# Edits to a minibinder against RraB

The target was the ribonuclease E inhibitor RraB from a Chloroflexota bacterium.

Target sequence: MGWLFRKKPAASGTAAMDSMVLGQLHKAGSDLAQPHEVDNFLYFPDETTARLAADRLRTSSNTVDVAPGAKGRDWCLKAVVVVIPTPQNIAEMRARMEAVAHALKGDYDGWGAPIVPKP

Starting binder sequence: MSEKRKFRVKVITGDKEYILEIDEEKLSDFVDKLLEEEKDEDEVELTIIFLDKEGNVLTRNIIREKRKKQ

The two are predicted to dock like this:
Amino acid sequence: MGWLFRKKPAASGTAAMDSMVLGQLHKAGSDLAQPHEVDNFLYFPDETTARLAADRLRTSSNTVDVAPGAKGRDWCLKAVVVVIPTPQNIAEMRARMEAVAHALKGDYDGWGAPIVPKP
Amino acid sequence: MSEKRKFRVKVITGDKEYILEIDEEKLSDFVDKLLEEEKDEDEVELTIIFLDKEGNVLTRNIIREKRKKQ
């Protein structure tokens, strides 16, 4: 018997969260004018779906890796994008990752970045 | 009157985990303090998991640094 569908909150709120984290990278010593290797993490229900997502992301990512998830029932895709981490570039990156995850019934988990000191 | 923006978060660094409901400026200071406390470690990885009111993950962010100490 169906009832109210639960939906993930709209992504419009994540811009503030991403902006806060970019500020933290800066405070920690990262030079945000430099390219960063930004890891993006997506999860899919099976290997076939994860590899389809990887194929879609490979043209816009430096590296893409697919591996079984830690619990063995899902599949993790890590897509590394080298980008100067402006708010706009991060928002465009997130939107692209979320679109692929949504299209293939996966989840976009978020992103991580190294501190890149000034040269 | 400005509205305070509060985040509900889980912050993870090393073997430490914190669950907080905290305004944005105080979260920024807390994270900065944690990164400073880990300054002498060879590798630092700090994860911020942003949560909604029901505890669902909105997004996850990771700050990582490899540090070489002489």

All structures and binding effects described here, however plausible, were computed rather than measured.

## 1. L27→R

Binder L27, in the first helix, lay against target M20. The L27→R variant's predicted affinity decreased, and the starting sequence remained the working design. The complex could not be modeled reliably. A charged side chain was probably a poor partner for the nonpolar methionine.

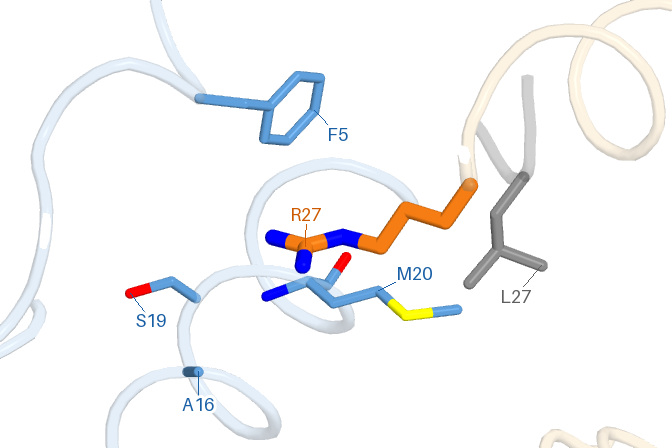
L27→R is shown near target A16 and M20, with the old side chain gray, the new one orange and target residues blue. In every panel, a dashed line is a polar contact in that particular model; the text counts only contacts that most of the models share.

## 2. D32→Q and N61→Q

Binder D32, in the same helix, touched target K27, while N61, in the fourth strand, touched target V21. Modeling suggested that the pair of edits loosened binding. No dependable pose emerged. Lost charge near K27 or extra length against V21 might have contributed, but the effects could not be separated.

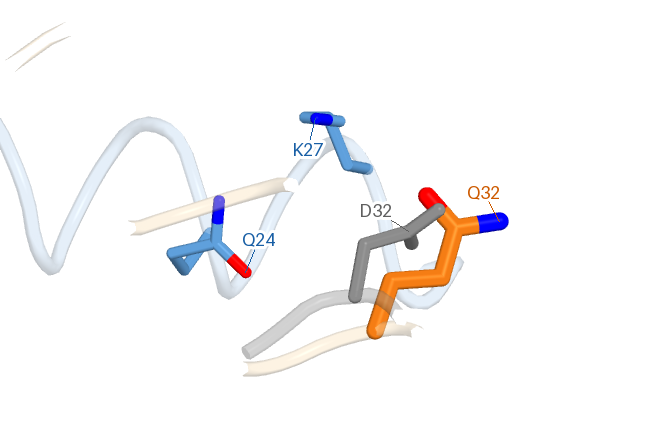
D32→Q is shown near target Q24 and K27, with the variant laid onto the earlier design's pose.

## 3. I62→T

Binder I62, in the fourth strand, contacted target F41 and G112 and formed backbone hydrogen bonds with target W111 and A113. I62→T produced essentially unaltered predicted binding and was not adopted. Threonine lost the packing but kept the hydrogen bonds, suggesting that the backbone mattered more here than the side chain.

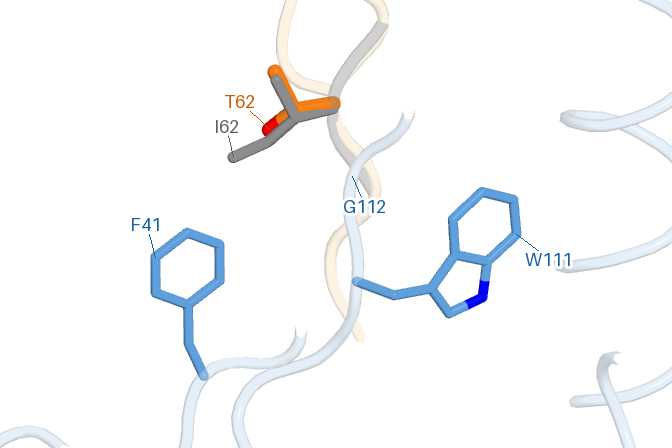
I62→T is shown with target F41, W111 and G112.

## 4. T59→F

Binder T59, in the fourth strand, rested on target M17 and hydrogen-bonded to target R94. With T59→F installed, the design was predicted to be an inferior binder. Its placement on the target became uncertain. Phenylalanine lacks a hydroxyl and is much larger, so it probably suited this partly polar site poorly.

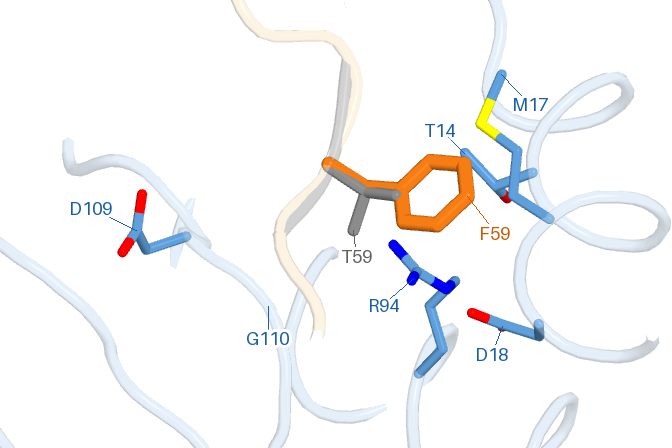
T59→F is shown near target M17, R94 and D109, with the variant laid onto the earlier design's pose.

## 5. L58→Q and R60→Y

In the fourth strand, binder L58 touched target M17. Binder R60 formed a salt bridge with target D109 and backbone hydrogen bonds with D109 and W111. The combination was a predicted setback, with no well-defined complex. Either a polar group beside M17 or the loss of charge opposite D109 could have been responsible.

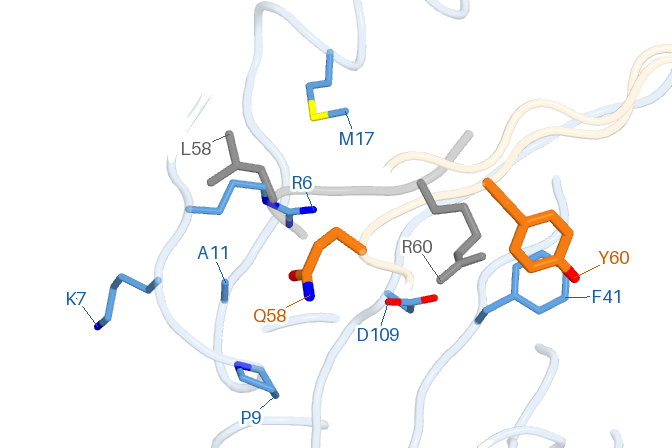
L58→Q and R60→Y are shown with target P9, M17, F41 and D109.

## 6. D52→L and R60→K

Binder D52 sat in a loop without persistent target contact, while R60 paired with target D109. This variant's computed affinity decreased, and its binding position was unresolved. Lysine kept the charge but may have lacked arginine's reach and hydrogen-bonding geometry. Alternatively, leucine may have disturbed the loop.

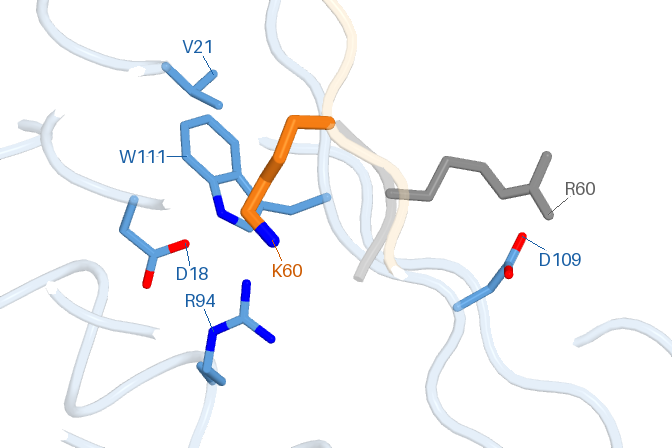
R60→K is shown near target R94, D109 and W111.

## 7. I63→F

Binder I63, in the fourth strand, nestled among target Q24, L25 and I115. Modeling indicated that I63→F loosened binding relative to the working design. No trustworthy arrangement was obtained. Because both residues are hydrophobic, the likelier problem was the ring's size and shape.

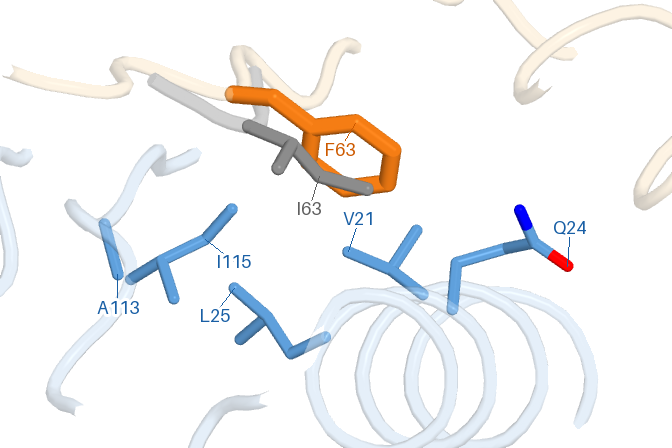
I63→F is shown among target V21, Q24, L25 and I115.

## 8. L58→F

Binder L58 made nonpolar contact with target M17. L58→F produced weaker predicted binding and left the pose in doubt. Hydrophobicity alone was apparently insufficient, and a rigid ring may have fitted beside the methionine less well than leucine.

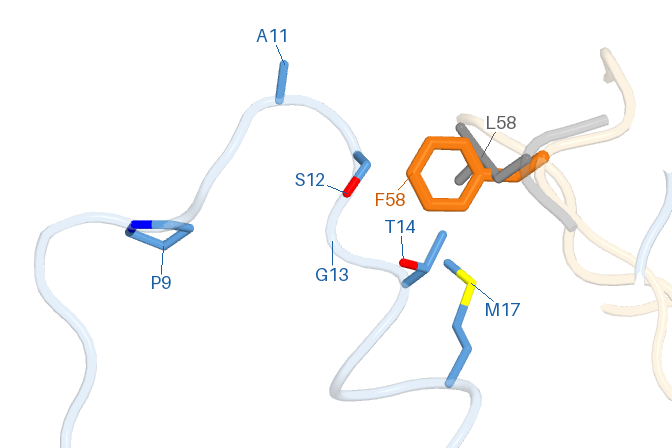
L58→F is shown near target P9, T14 and M17.

## 9. E65→R

Binder E65, in the fourth strand, leaned on target I115. With E65→R installed, the design was predicted to be a superior binder, and it became the working design. Arginine only grazed I115, so direct contacts did not explain the gain. Reversing the charge may have suited a target region containing the acidic E37 and D39, although no new salt bridge appeared.

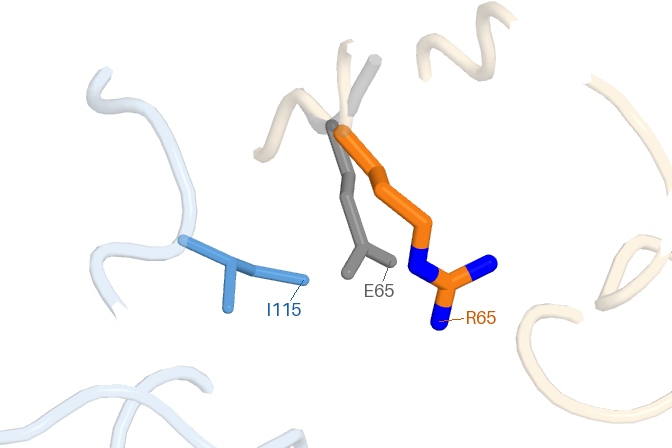
E65→R is shown beside target I115.

## 10. E21→D and V31→L

Binder E21, in the second strand, had no lasting target contact, while V31, in the first helix, touched target Q24. The pair was a large predicted improvement, and both edits were carried forward. D21 stayed clear of the target and L31 still met Q24. The longer leucine may have filled the interface better, but neither edit was tested alone.

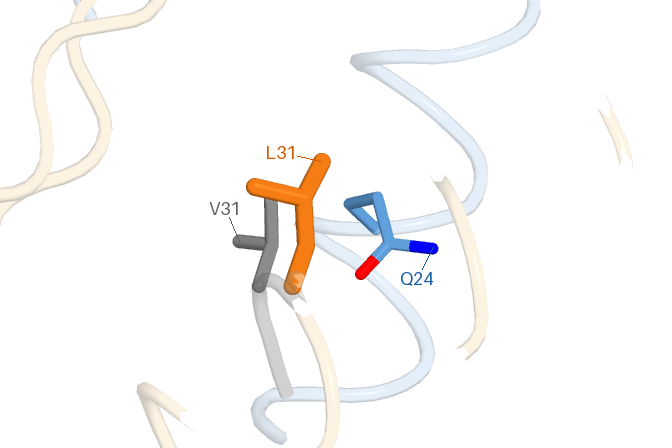
V31→L is shown beside target Q24.

## 11. T59→I and I62→T

Binder T59 touched target M17, hydrogen-bonded to R94 and by now also bonded to the backbone of D109. Binder I62 contacted target F41 and paired with the backbone of W111 and A113. The variant's predicted affinity decreased sharply, and no reliable complex was found. I62→T had been tolerated in an earlier background, which pointed tentatively to T59→I. Like phenylalanine, isoleucine cannot replace threonine's hydroxyl.

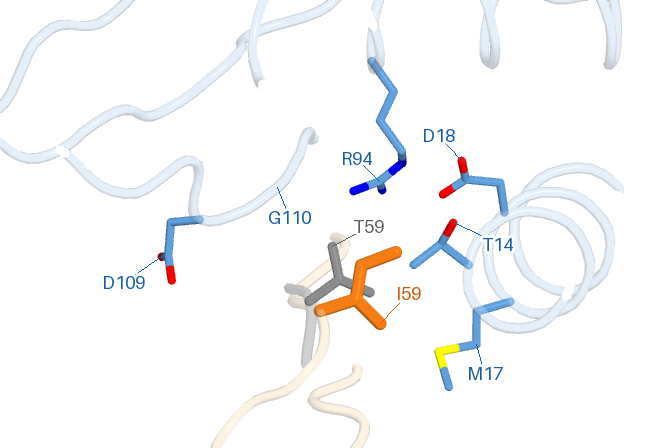
T59→I is shown near target M17, R94 and D109.

## 12. L35→T

Binder L35, in the first helix, only brushed target A28. The modeled complex suggested that L35→T greatly loosened binding. Threonine did pack against A28, but binder T59 lost its hydrogen bond to the target D109 backbone. Leucine may have supported the binder's fold, since threonine is smaller and less favorable in helices.

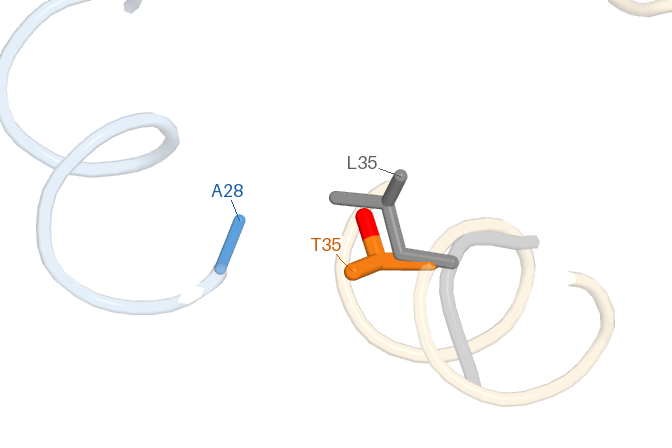
L35→T is shown beside target A28.

## 13. R65→L

In the working design, binder R65 lay against target I115. R65→L produced weaker predicted binding. Leucine kept that contact, while binder D32 left target K27 and hydrogen-bonded to target Q24. With arginine preferred over both glutamate and leucine, positive charge seemed more useful at this position than hydrophobicity.

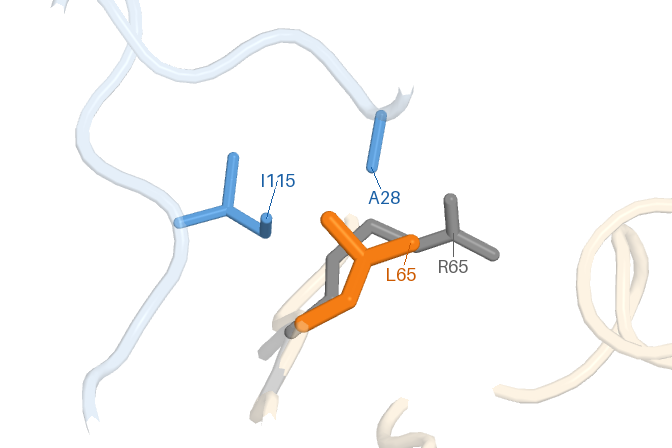
R65→L is shown with target A28 and I115.

## 14. R64→K

Binder R64, in the fourth strand, formed a salt bridge with target D39, touched A113 and P114, and made backbone hydrogen bonds with A113 and I115. With R64→K installed, the design was predicted to be a roughly equivalent binder, and arginine was retained. Lysine preserved everything except the packing on A113, so either basic residue appeared adequate opposite D39.

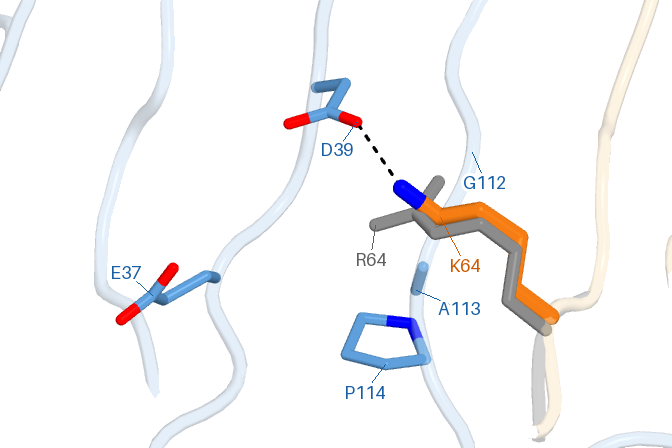
R64→K is shown with target E37, D39, A113 and P114.

## 15. F50→Y

Binder F50, in the third strand, packed against target M17 and V21. F50→Y was a large predicted setback. Tyrosine kept both contacts and also reached target M20, but binder F7 lost its own contact with M20. The added hydroxyl probably crowded this nonpolar cluster and was costly to bury.

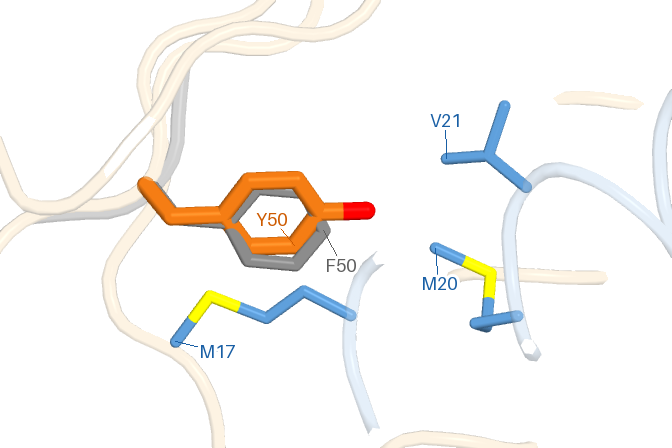
F50→Y is shown with target M17, M20 and V21.

## 16. I63→A and R65→N

Binder I63 now contacted target V21 as well as Q24, L25 and I115, and binder R65 also touched I115. The variant's computed affinity decreased markedly, and it could not be placed with confidence. Alanine probably left a hydrophobic gap, while asparagine removed the positive charge. The share of each edit was unknown.

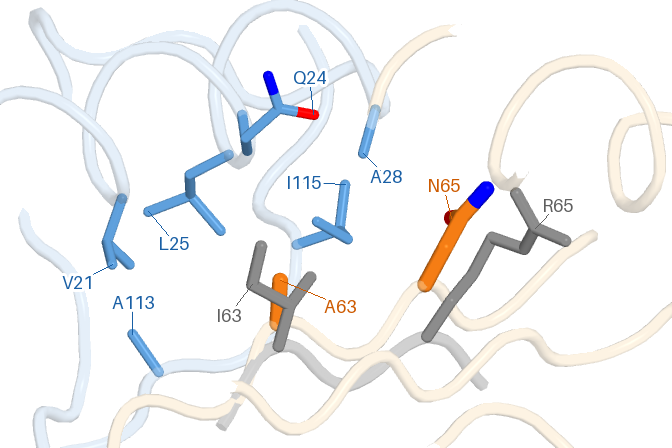
I63→A and R65→N are shown near target V21, Q24, L25 and I115.

## 17. D32→S

Binder D32 rested against target K27. The modeled complex suggested that D32→S tightened binding, and the edit entered the working design. Serine gave up the K27 contact and hydrogen-bonded to target Q24. A similar shift by aspartate had accompanied weaker predicted binding in variant 13, so serine's small size or neutrality may also have mattered.

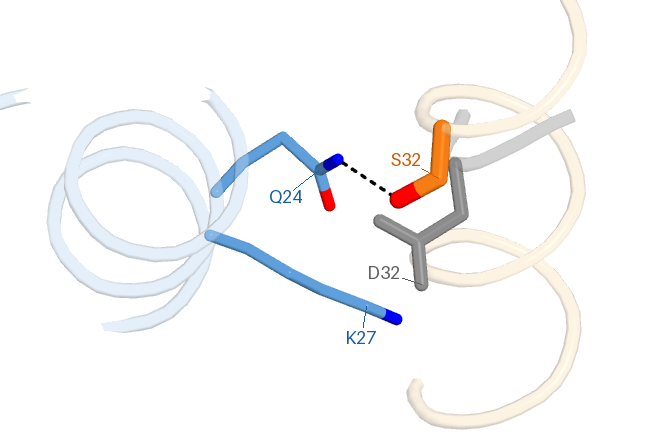
D32→S is shown with target Q24 and K27.

## 18. D42→E

Binder D42 lay in a loop and made no sustained contact with the target. D42→E produced essentially unaltered predicted binding and was not kept. Glutamate also stayed off the interface, consistent with a conservative change having little effect there.

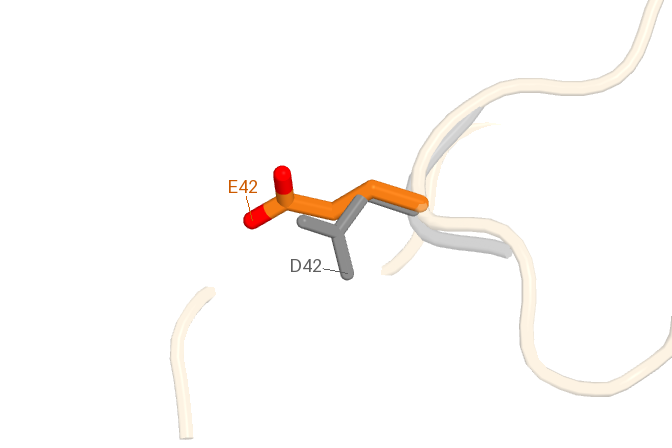
D42→E is shown with no target residue close enough to be drawn.

## The final design and the target's preferences

The best design was variant 17, carrying E21→D, V31→L, D32→S and E65→R. Its predicted binding was far better than that of the start, and its interface was modeled with confidence.

Final binder sequence: MSEKRKFRVKVITGDKEYILDIDEEKLSDFLSKLLEEEKDEDEVELTIIFLDKEGNVLTRNIIRRKRKKQ

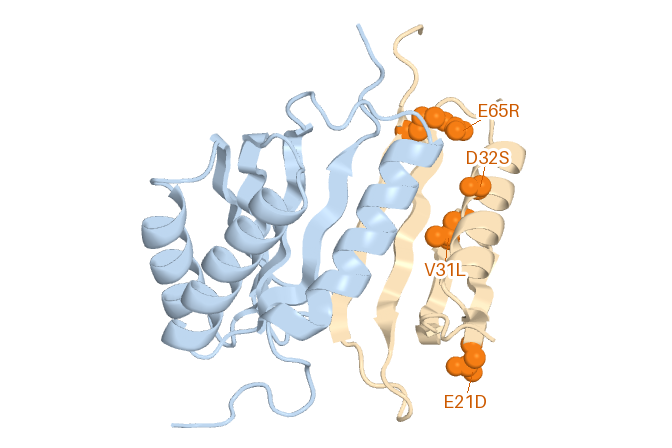
The whole final complex is shown with the target pale blue, the binder pale orange and side chains that differ from the start as orange spheres.

The predictions favored a binder whose fourth strand paired, through the backbone of residues 60, 62 and 64, with the target's D109–I115 stretch. Along that strand they favored threonine at 59 for target R94 and D109, arginine at 65, and arginine or lysine at 64 opposite target D39. Arginine at 60 bridged to target D109, although it was never replaced alone. Position 62 tolerated threonine in the starting background.

Against the target helix bearing M17, M20, V21 and L25, the predictions favored closely fitted nonpolar side chains: binder F7, L27, F50, L58 and I63. Binder L31, introduced together with D21, packed on target M20 and Q24, while binder S28, D29 and S32 supplied polar contacts to target Q24 and K27. Leucine was also preferred to threonine at 35, despite its marginal contact.

The changes to avoid, according to the predictions, were aromatic rings at 58, 59 or 63, arginine at 27, a hydroxyl on the ring at 50, and loss of the positive charge at 65.